The target is nitrogen regulatory protein P-II from Sediminispirochaeta: MYYMILEVADSDLKEDIFLALQSIGITHASTFDGQDISGALSDELNLFSGFFRGDKIERGELMVITAQVRTREQVRDLLTNLREAEIDIDRQDIINLTLIPAVMTFSSHHGFFEEGDS

The starting binder is a nanobody, numbered sequentially along its chain: QVQLQESGGGLVQAGGSLRLSCAAAGRDFSKLSMGWFRQAPGKEREFVGTMAAKSSRKYYADSVKGRFIISRDNAKNTVYLQMNSLKPEDTAVYYCAAWEDFWLLNEEQYYWGQGTQVTVSS

Folding the sequences together gives this model.
């Protein structure tokens, strides 16, 4: 079992990401909004005085999706499905994905999973 | 209220093709995600494929990739499922679905059609 953290920097991809998750059978996921602080800090340093005067620079809005996944292959399938949908996940640097091995997971849908059972 | 009506189901031989249509009535559907699901006897309803409302990108279940093609005609408020290289395991009732909130993965929130039977004989 793994804990997936998926960061999406393009708000226009929100729908596509959820449909891609559905296509690989992930139906229990959590989302929350965030910001890429690196982008926000860079904007303040480079455009120190002009931030709110019509030269608005879009902040690094970020959607974070978390889910329990069973296998690395599920995650490879997700990335494959996004590429097949012609999303250029490799060039745009708009998607970051991290898998964290879980020692134990619990949910009402699958019960307990422990290291060594997966 | 949204009304969905599937058509185009029937009996076809393995290796054959069939095109399903789903016409939507009621609201402006340009902002809705739409997709196809199916349910074989004794099995749970499963995802087949969908098309994103904004991007028009398409996503498919592994079992149908390369064989099924989704398309959408917003002027007619209609979504299509072109099914090629059909196999006996594709036999199911096919349902059209639409949803207003693409954040929702809860199928209970979807608008559902009545279904159309597809039977693939060997």
């Amino acid at each position: 079992m793994y804990y997936m953290i998926l960061e999406v920097a393009d708000s226009d991809l929100k729908e596509d990401i959820f449909l891609a998750l559905q296509s690989i059978g992930i139906t229990h996921a959590s989302t929350f909004d965030g910001q890429d602080i690196s982008g926000a800090l860079s904007d303040e340093l480079n455009l120190f005085s002009g931030f709110f005067r019509g030269d608005k620079i879009e902040r690094g809005e970020l959607m974070v999706i978390t889910a329990q996944v069973r296998t690395r292959e599920q995650v490879r399938d997700l990335l494959t499905n996004l590429r097949e949908a012609e999303i250029d996940i490799d060039r745009q640097d708009i998607i970051n994905l991290t898998l964290i091995p879980a020692v134990m997971t619990f949910s009402s849908h699958h019960g307990f999973f422990e290291e060594g059972d997966s | 209220q949204v009304q969905l009506q599937e058509s185009g189901g029937g009996l076809v031989q393995a290796g054959g093709s069939l095109r399903l249509s789903c016409a939507a009535a009621g609201r402006d559907f340009s902002k809705l995600s739409m997709g196809w699901f199916r349910q074989a006897p004794g099995k749970e309803r499963e995802f087949v494929g969908t098309m994103a409302a904004k991007s028009s990108r398409k996503y498919y279940a592994d079992s149908v990739k390369g064989r099924f093609i989704i398309s959408r005609d917003n002027a007619k408020n209609t979504v299509y499922l072109q099914m090629n290289s059909l196999k006996p395991e594709d036999t199911a009732v096919y349902y059209c679905a639409a949803w207003e909130d693409f954040w929702l993965l809860n199928e209970e929130q979807y608008y559902w059609g009545q279904g159309t039977q597809v039977t693939v004989s060997s």

All structures and outcomes here come from computation, and no affinity has been measured.

What does K54D/F102P/Y110N do to the starting nanobody? The mutant is predicted to bind worse. In CDR2, K54 gave a backbone hydrogen bond to target E15, whereas D54 puts a negative charge beside that glutamate. In CDR3, P102 gains contact with target F18, but N110 loses the tyrosine's hydrogen bond to target Q22. Charge repulsion and lost bonds probably outweigh the gain, and the start remains the running best.

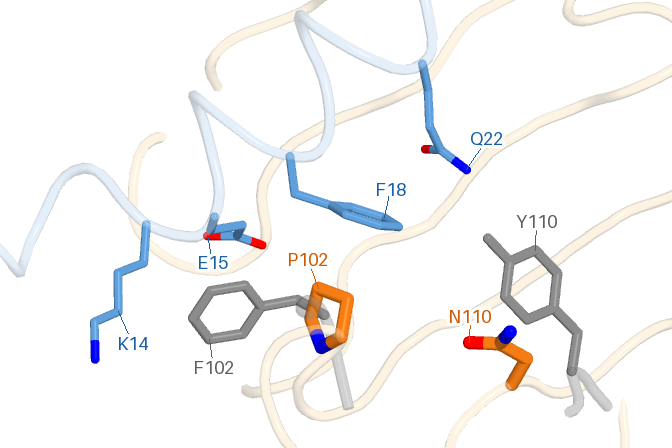
F102P and Y110N near target K14, E15, F18 and Q22, with old side chains gray, new ones orange and target residues blue. In every panel, a dashed line is a polar contact in that particular model; some don't hold up in repeat predictions, and the text doesn't count them.

How does S55N/L105I fare? It is expected to reduce affinity. Binder S55 hydrogen-bonded to target D16, and binder L105 lay against T27 in a target loop. The mutant cannot be placed reliably, so the contacts do not explain the cost of these modest substitutions.

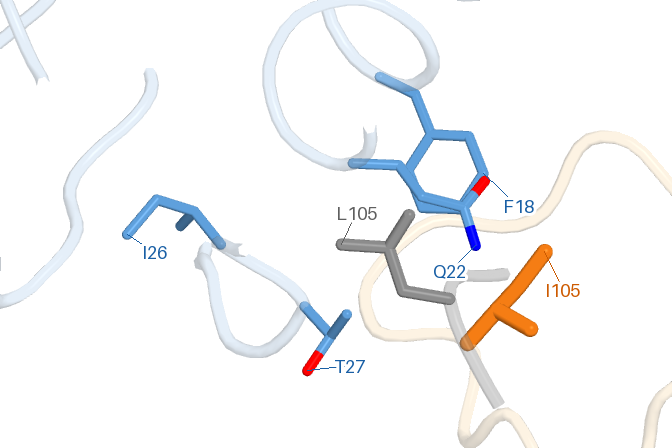
L105I with target F18, Q22, I26 and T27.

What happens with Y59D alone? Computed binding goes down sharply, leaving no dependable model of the complex. The tyrosine in CDR2 covered target D16, L19, A20 and A85, bridging two helices. Aspartate probably offers too little surface for this largely nonpolar patch, and it brings a negative charge toward target D16.

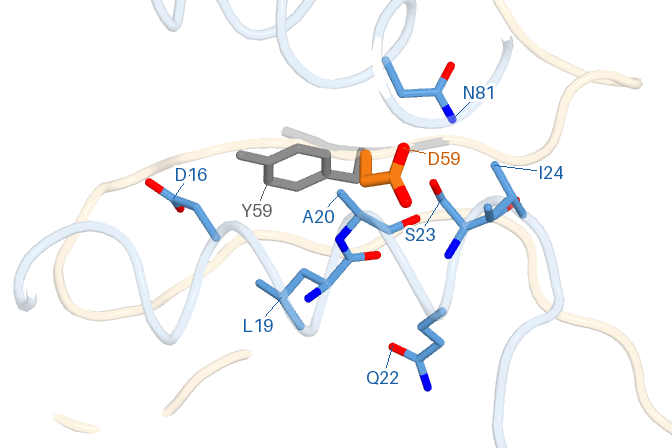
Y59D, laid onto the earlier design's pose, with target D16, L19, A20, Q22, S23, I24 and N81.

And S33T/S55H? This pair is predicted to bind worse. In CDR1, T33 keeps the serine's hydrogen bond to target E15 and adds contact with target L19, while H55 still bonds to target D16. However, binder R57 loses its hydrogen bond to the backbone of target A85, perhaps because the larger histidine disturbs CDR2.

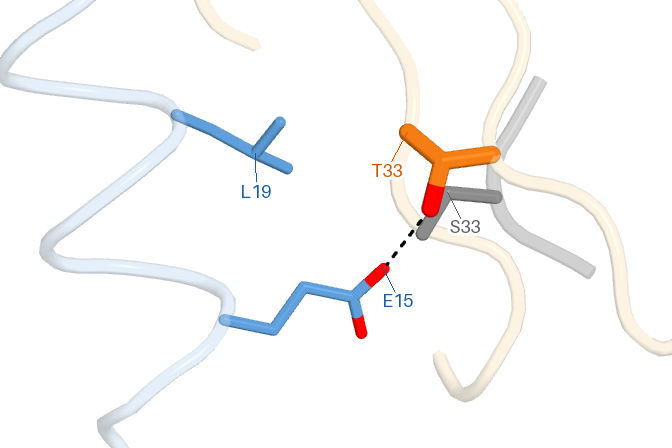
S33T beside target E15 and L19.

What is the effect of A53R/K54Q/W99Q? Predicted affinity is about unchanged, so the running best stays. Both CDR2 positions keep their backbone hydrogen bonds to target E15, and R53 adds a salt bridge to it. In CDR3, Q99 gives up the tryptophan's contact with target L19. Gains and losses may cancel, or each may matter little.

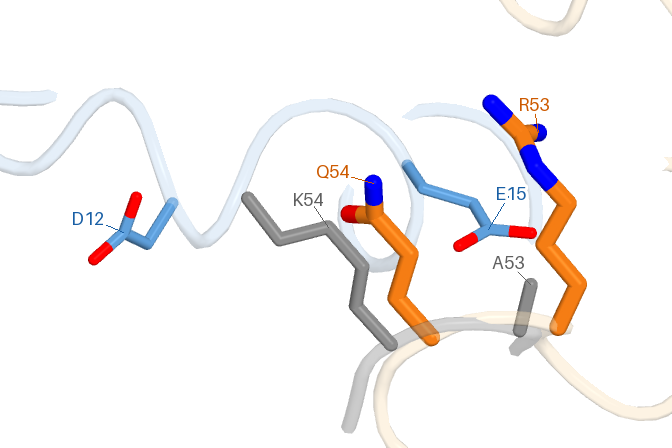
A53R and K54Q near target D12 and E15.

Where does S33P/Y59G/L105K lead? It is expected to reduce affinity greatly, and its placement is uncertain. Proline removes the hydroxyl that bonded to target E15, glycine removes the ring that covered target L19 and A20, and lysine puts a charge where leucine met target T27. Given Y59D, the missing ring is a likely contributor, though it is not isolated here.

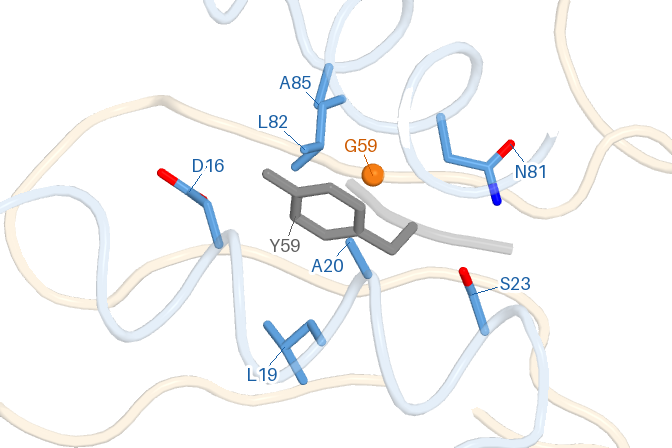
Y59G with target D16, L19, A20, S23, N81, L82 and A85.

How about R57L/F102W/W103Y? The mutant is predicted to bind far worse and finds no convincing position on the target. Binder R57 formed a salt bridge with target D16, bonded to the backbone of target A85 and rested against target I87. Leucine can make neither polar interaction. The CDR3 substitutions may also matter, since binder W103 contacted target K14 and F18, although F102 had no stable partner.

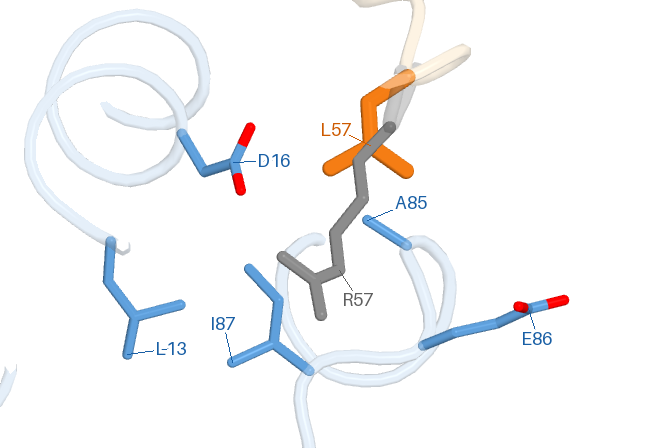
R57L with target L13, D16, A85, E86 and I87.

What comes of M51L/R57T/L105Y? Computed binding goes down steeply, with no trustworthy arrangement to inspect. Binder M51 only grazed target L19, and tyrosine adds bulk where leucine met target T27. Threonine is uncharged and probably too short to link target D16 and A85 as arginine did.

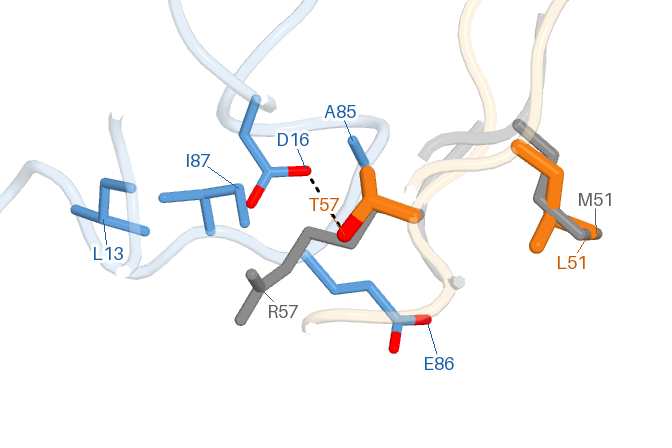
R57T and M51L, shown with target L13, D16, A85, E86 and I87.

What does S33K/R57Y/F102H do? A large drop in affinity is predicted, and the binding mode is unresolved. Lysine might complement target E15, but it needs much more room than serine. Tyrosine has length and a hydroxyl, yet lacks the arginine's charge for target D16. Histidine replaces a ring that had no lasting contact, and the three effects cannot be separated.

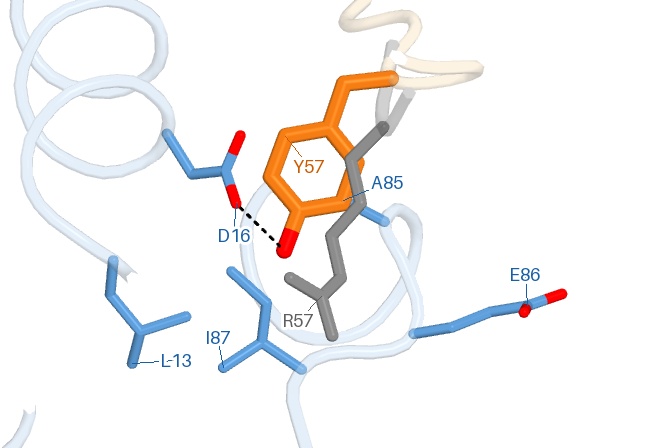
R57Y with target L13, D16, A85, E86 and I87.

How does M51W/A52K/K58I compare with the running best? It is predicted to bind much worse, without a reliable docking position. Binder M51 and K58 only brushed target L19 and A85, respectively, while the small A52 sat against target E15. Lysine may crowd that spot despite its complementary charge, and tryptophan could distort CDR2.

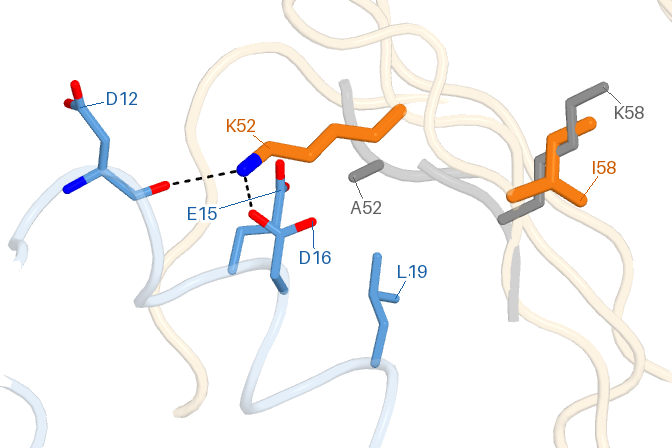
A52K and K58I, shown with target D12, E15, D16 and L19.

What about S33P/F102Y? This mutant is expected to enhance affinity and becomes the running best. P33 trades the serine's hydrogen bond to target E15 for nonpolar contact with target L19. Y102 lies against target K14, E15 and F18, where phenylalanine had no steady hold, and binder L105 now reaches F18 too. Fuller coverage of the helix is a plausible reason, with the credit belonging to the pair.

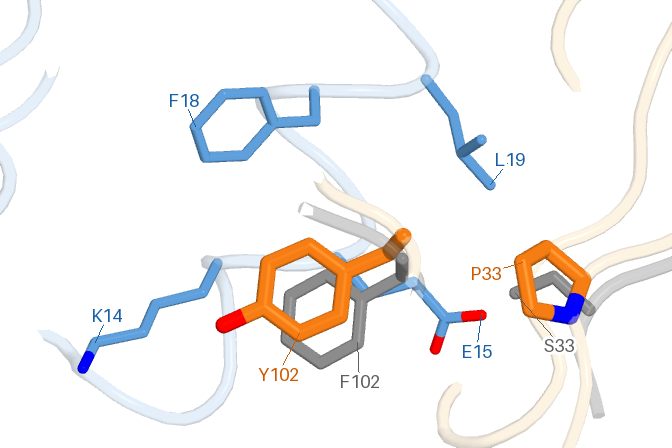
F102Y and S33P with target K14, E15, F18 and L19.

With those substitutions carried forward, what does S55F/K58S do? Computed binding goes down. F55 touches target D12 but cannot make the serine's hydrogen bond to target D16, while S58, like the lysine, only skims target A85. Binder R57 loses its bond to the A85 backbone, as it did in the mutant carrying H55, suggesting that a ring at position 55 fits poorly.

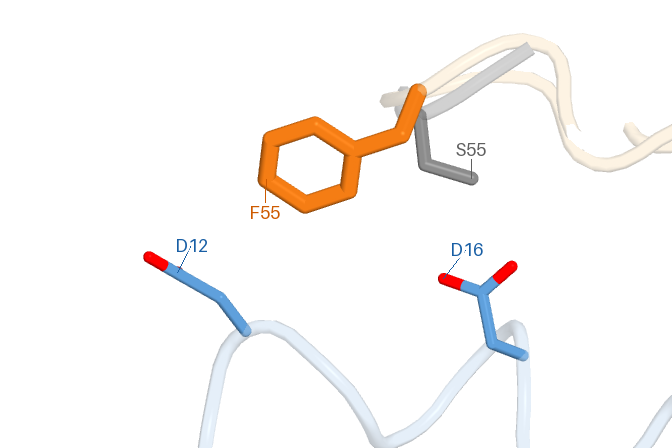
S55F beside target D12 and D16.

How does A52V/S55N/Y102H turn out? It is expected to reduce affinity considerably. V52 extends the alanine's contact from target E15 to D16 and L19, and N55 keeps the hydrogen bond to D16. Yet binder K54 loses its backbone bond to E15, and binder R57 fits less closely against D16, hinting that CDR2 is displaced. H102 also surrenders the tyrosine's contacts, retaining only a faint touch on target K14.

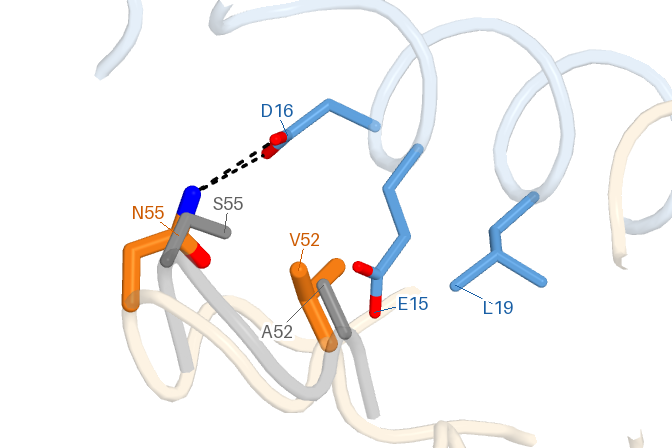
A52V and S55N with target E15, D16 and L19.

What follows from A52L/R57H/Y59R? The mutant is predicted to bind far worse, and no clear complex emerges. Leucine adds bulk beside target E15, and histidine is a shorter, mostly neutral stand-in for the arginine that paired with target D16. R59 replaces a ring that covered target L19 and A20 and, in the running best, also hydrogen-bonded to D16. Moving the positive charge along CDR2 apparently does not compensate.

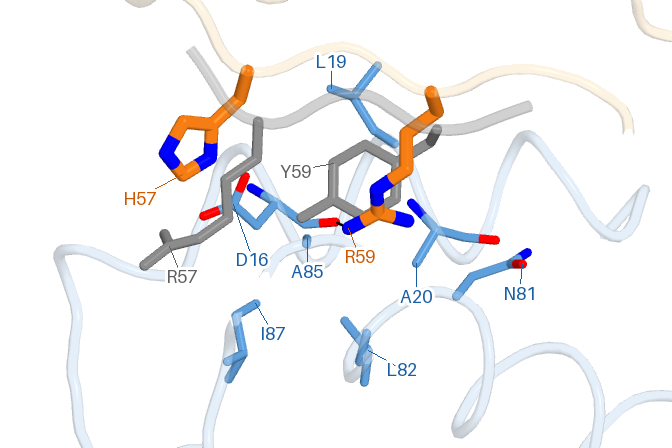
Y59R and R57H with target D16, L19, A20, N81, L82, A85 and I87.

And K58I/Y102W/L105V? Predicted affinity falls. I58 is as marginal to target A85 as the lysine was, and W102 meets target K14, E15 and F18 just as tyrosine did. The visible difference is at binder position 105, where leucine contacted target F18 and T27 but valine scarcely reaches T27. The shorter side chain may be responsible.

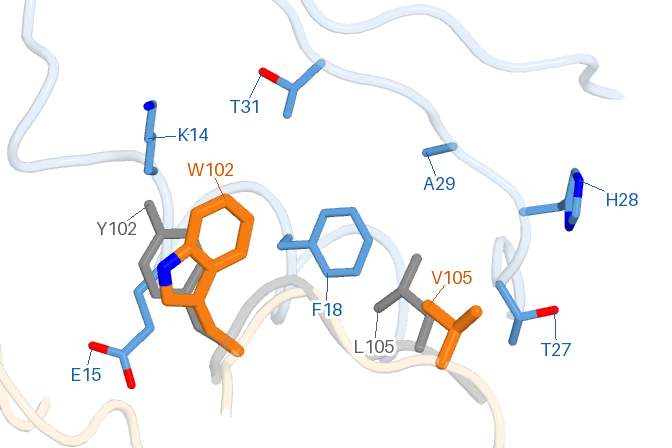
Y102W and L105V with target K14, E15, F18, T27, H28, A29 and T31.

What is the result of A52Q/R57K? Computed binding goes down markedly, and the mutant's position is unreliable. Lysine keeps the charge but lacks arginine's broad, flat guanidinium group, so it may be unable to engage target D16 and the A85 backbone together. Glutamine could equally be crowding the space that alanine occupied against target E15.

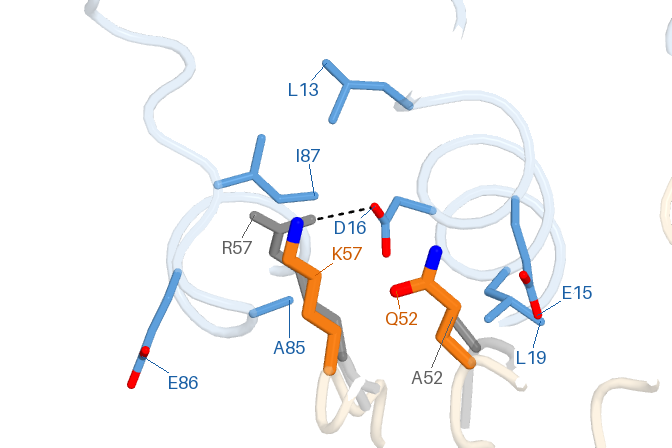
R57K and A52Q with target L13, E15, D16, L19, A85, E86 and I87.

How does Y59F/D101V/L104I perform? It is predicted to bind better and takes over as the running best. F59 gives up the hydrogen bond to target D16 but keeps the ring's contacts and adds target N81. In CDR3, neither D101 nor L104 had a steady partner. Now V101 meets target E15 and F18, and I104 meets target F18, L19 and Q22.

Binder L105 also reaches target I26, H28 and A29, while binder Y102 leaves target K14 and E15, and binder T50 leaves target L19. Added nonpolar contact and one less negative charge near the acidic helix probably help, though no substitution is tested alone.

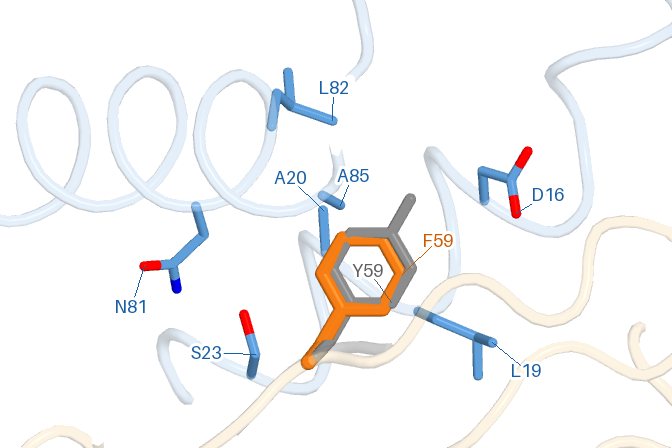
Y59F with target D16, L19, A20, S23, N81, L82 and A85.

On this new background, what does W99V do? It is expected to enhance affinity, and it is carried into the running best. The tryptophan touched target L19 and Q22, whereas valine has no persistent target contact. Binder T50 regains target L19, and binder L105 shifts from target T27, H28 and A29 to L21 and Q22. Removing the bulky ring seems to let other side chains settle against the helix.

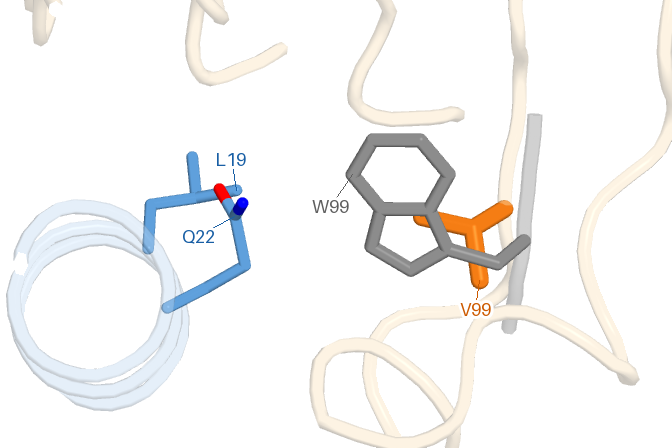
W99V near target L19 and Q22.

What happens with K54Y/L105V? The mutant is predicted to bind much worse. In the running best, binder K54 forms a salt bridge with target D12. Tyrosine touches D12 and keeps the backbone bond to target E15, but loses the charge pairing. V105 gives up target L21 and Q22 and only grazes T27, and binder I104 loses target L19. A hydrogen bond from binder Y110 to target Q22 evidently does not offset these losses.

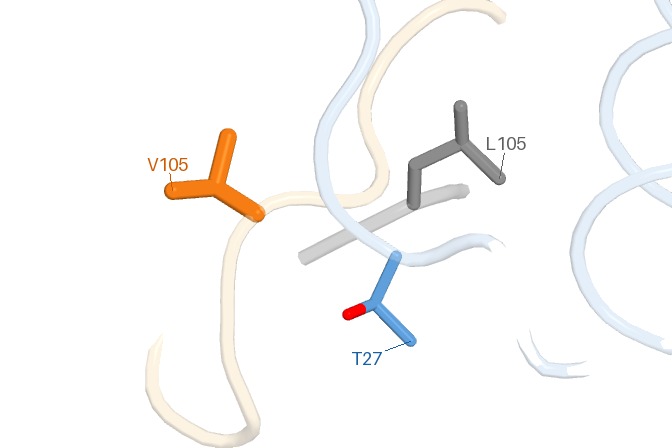
L105V near target T27, with the old binder laid onto the new pose.

The best design overall carries S33P/Y59F/W99V/D101V/F102Y/L104I. It is predicted to bind far better than the start, with a confidently modelled interface.

Its sequence is: QVQLQESGGGLVQAGGSLRLSCAAAGRDFSKLPMGWFRQAPGKEREFVGTMAAKSSRKFYADSVKGRFIISRDNAKNTVYLQMNSLKPEDTAVYYCAAVEVYWILNEEQYYWGQGTQVTVSS

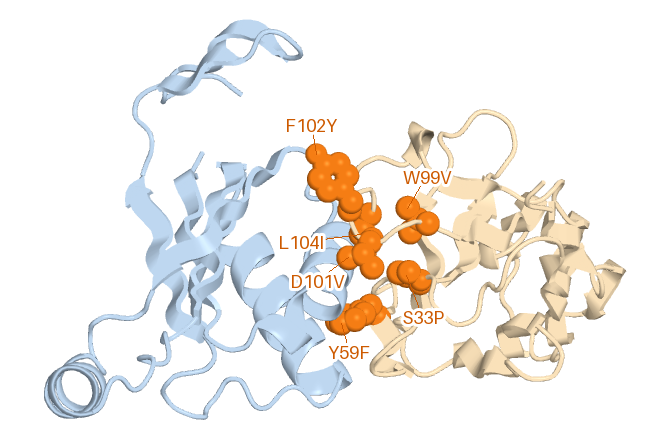
The whole final complex, with the target pale blue, the binder pale orange and side chains that differ from the start as orange spheres.

For this target, the predictions favor a binder that satisfies the acidic D12, E15 and D16 while covering the neighboring nonpolar helix surface. In CDR2, that means K54 for target D12, backbone hydrogen bonds from positions 53 and 54 to target E15, and S55 for target D16. Binder R57 links target D16 to A85, and an aromatic ring at position 59, with or without a hydroxyl, spans both helices. The framework adds F47 against target Q22 and S23, and K65 against target N81 and E84.

Around target F18, L19, L21 and Q22, the predictions favor nonpolar binder residues: P33, V101, I104 and a full-length leucine at 105, with a compact valine at 99 leaving them room. Binder Y102 arrives with a predicted gain but has no steady contact in the final model.

The predictions argue against losing the ring at binder position 59, replacing R57, enlarging A52 or S55, shortening L105, or placing an acid at 54. Apart from the result at 59, these cautions rest on mutants with several substitutions, so they are consistent patterns or chemical inferences rather than isolated effects.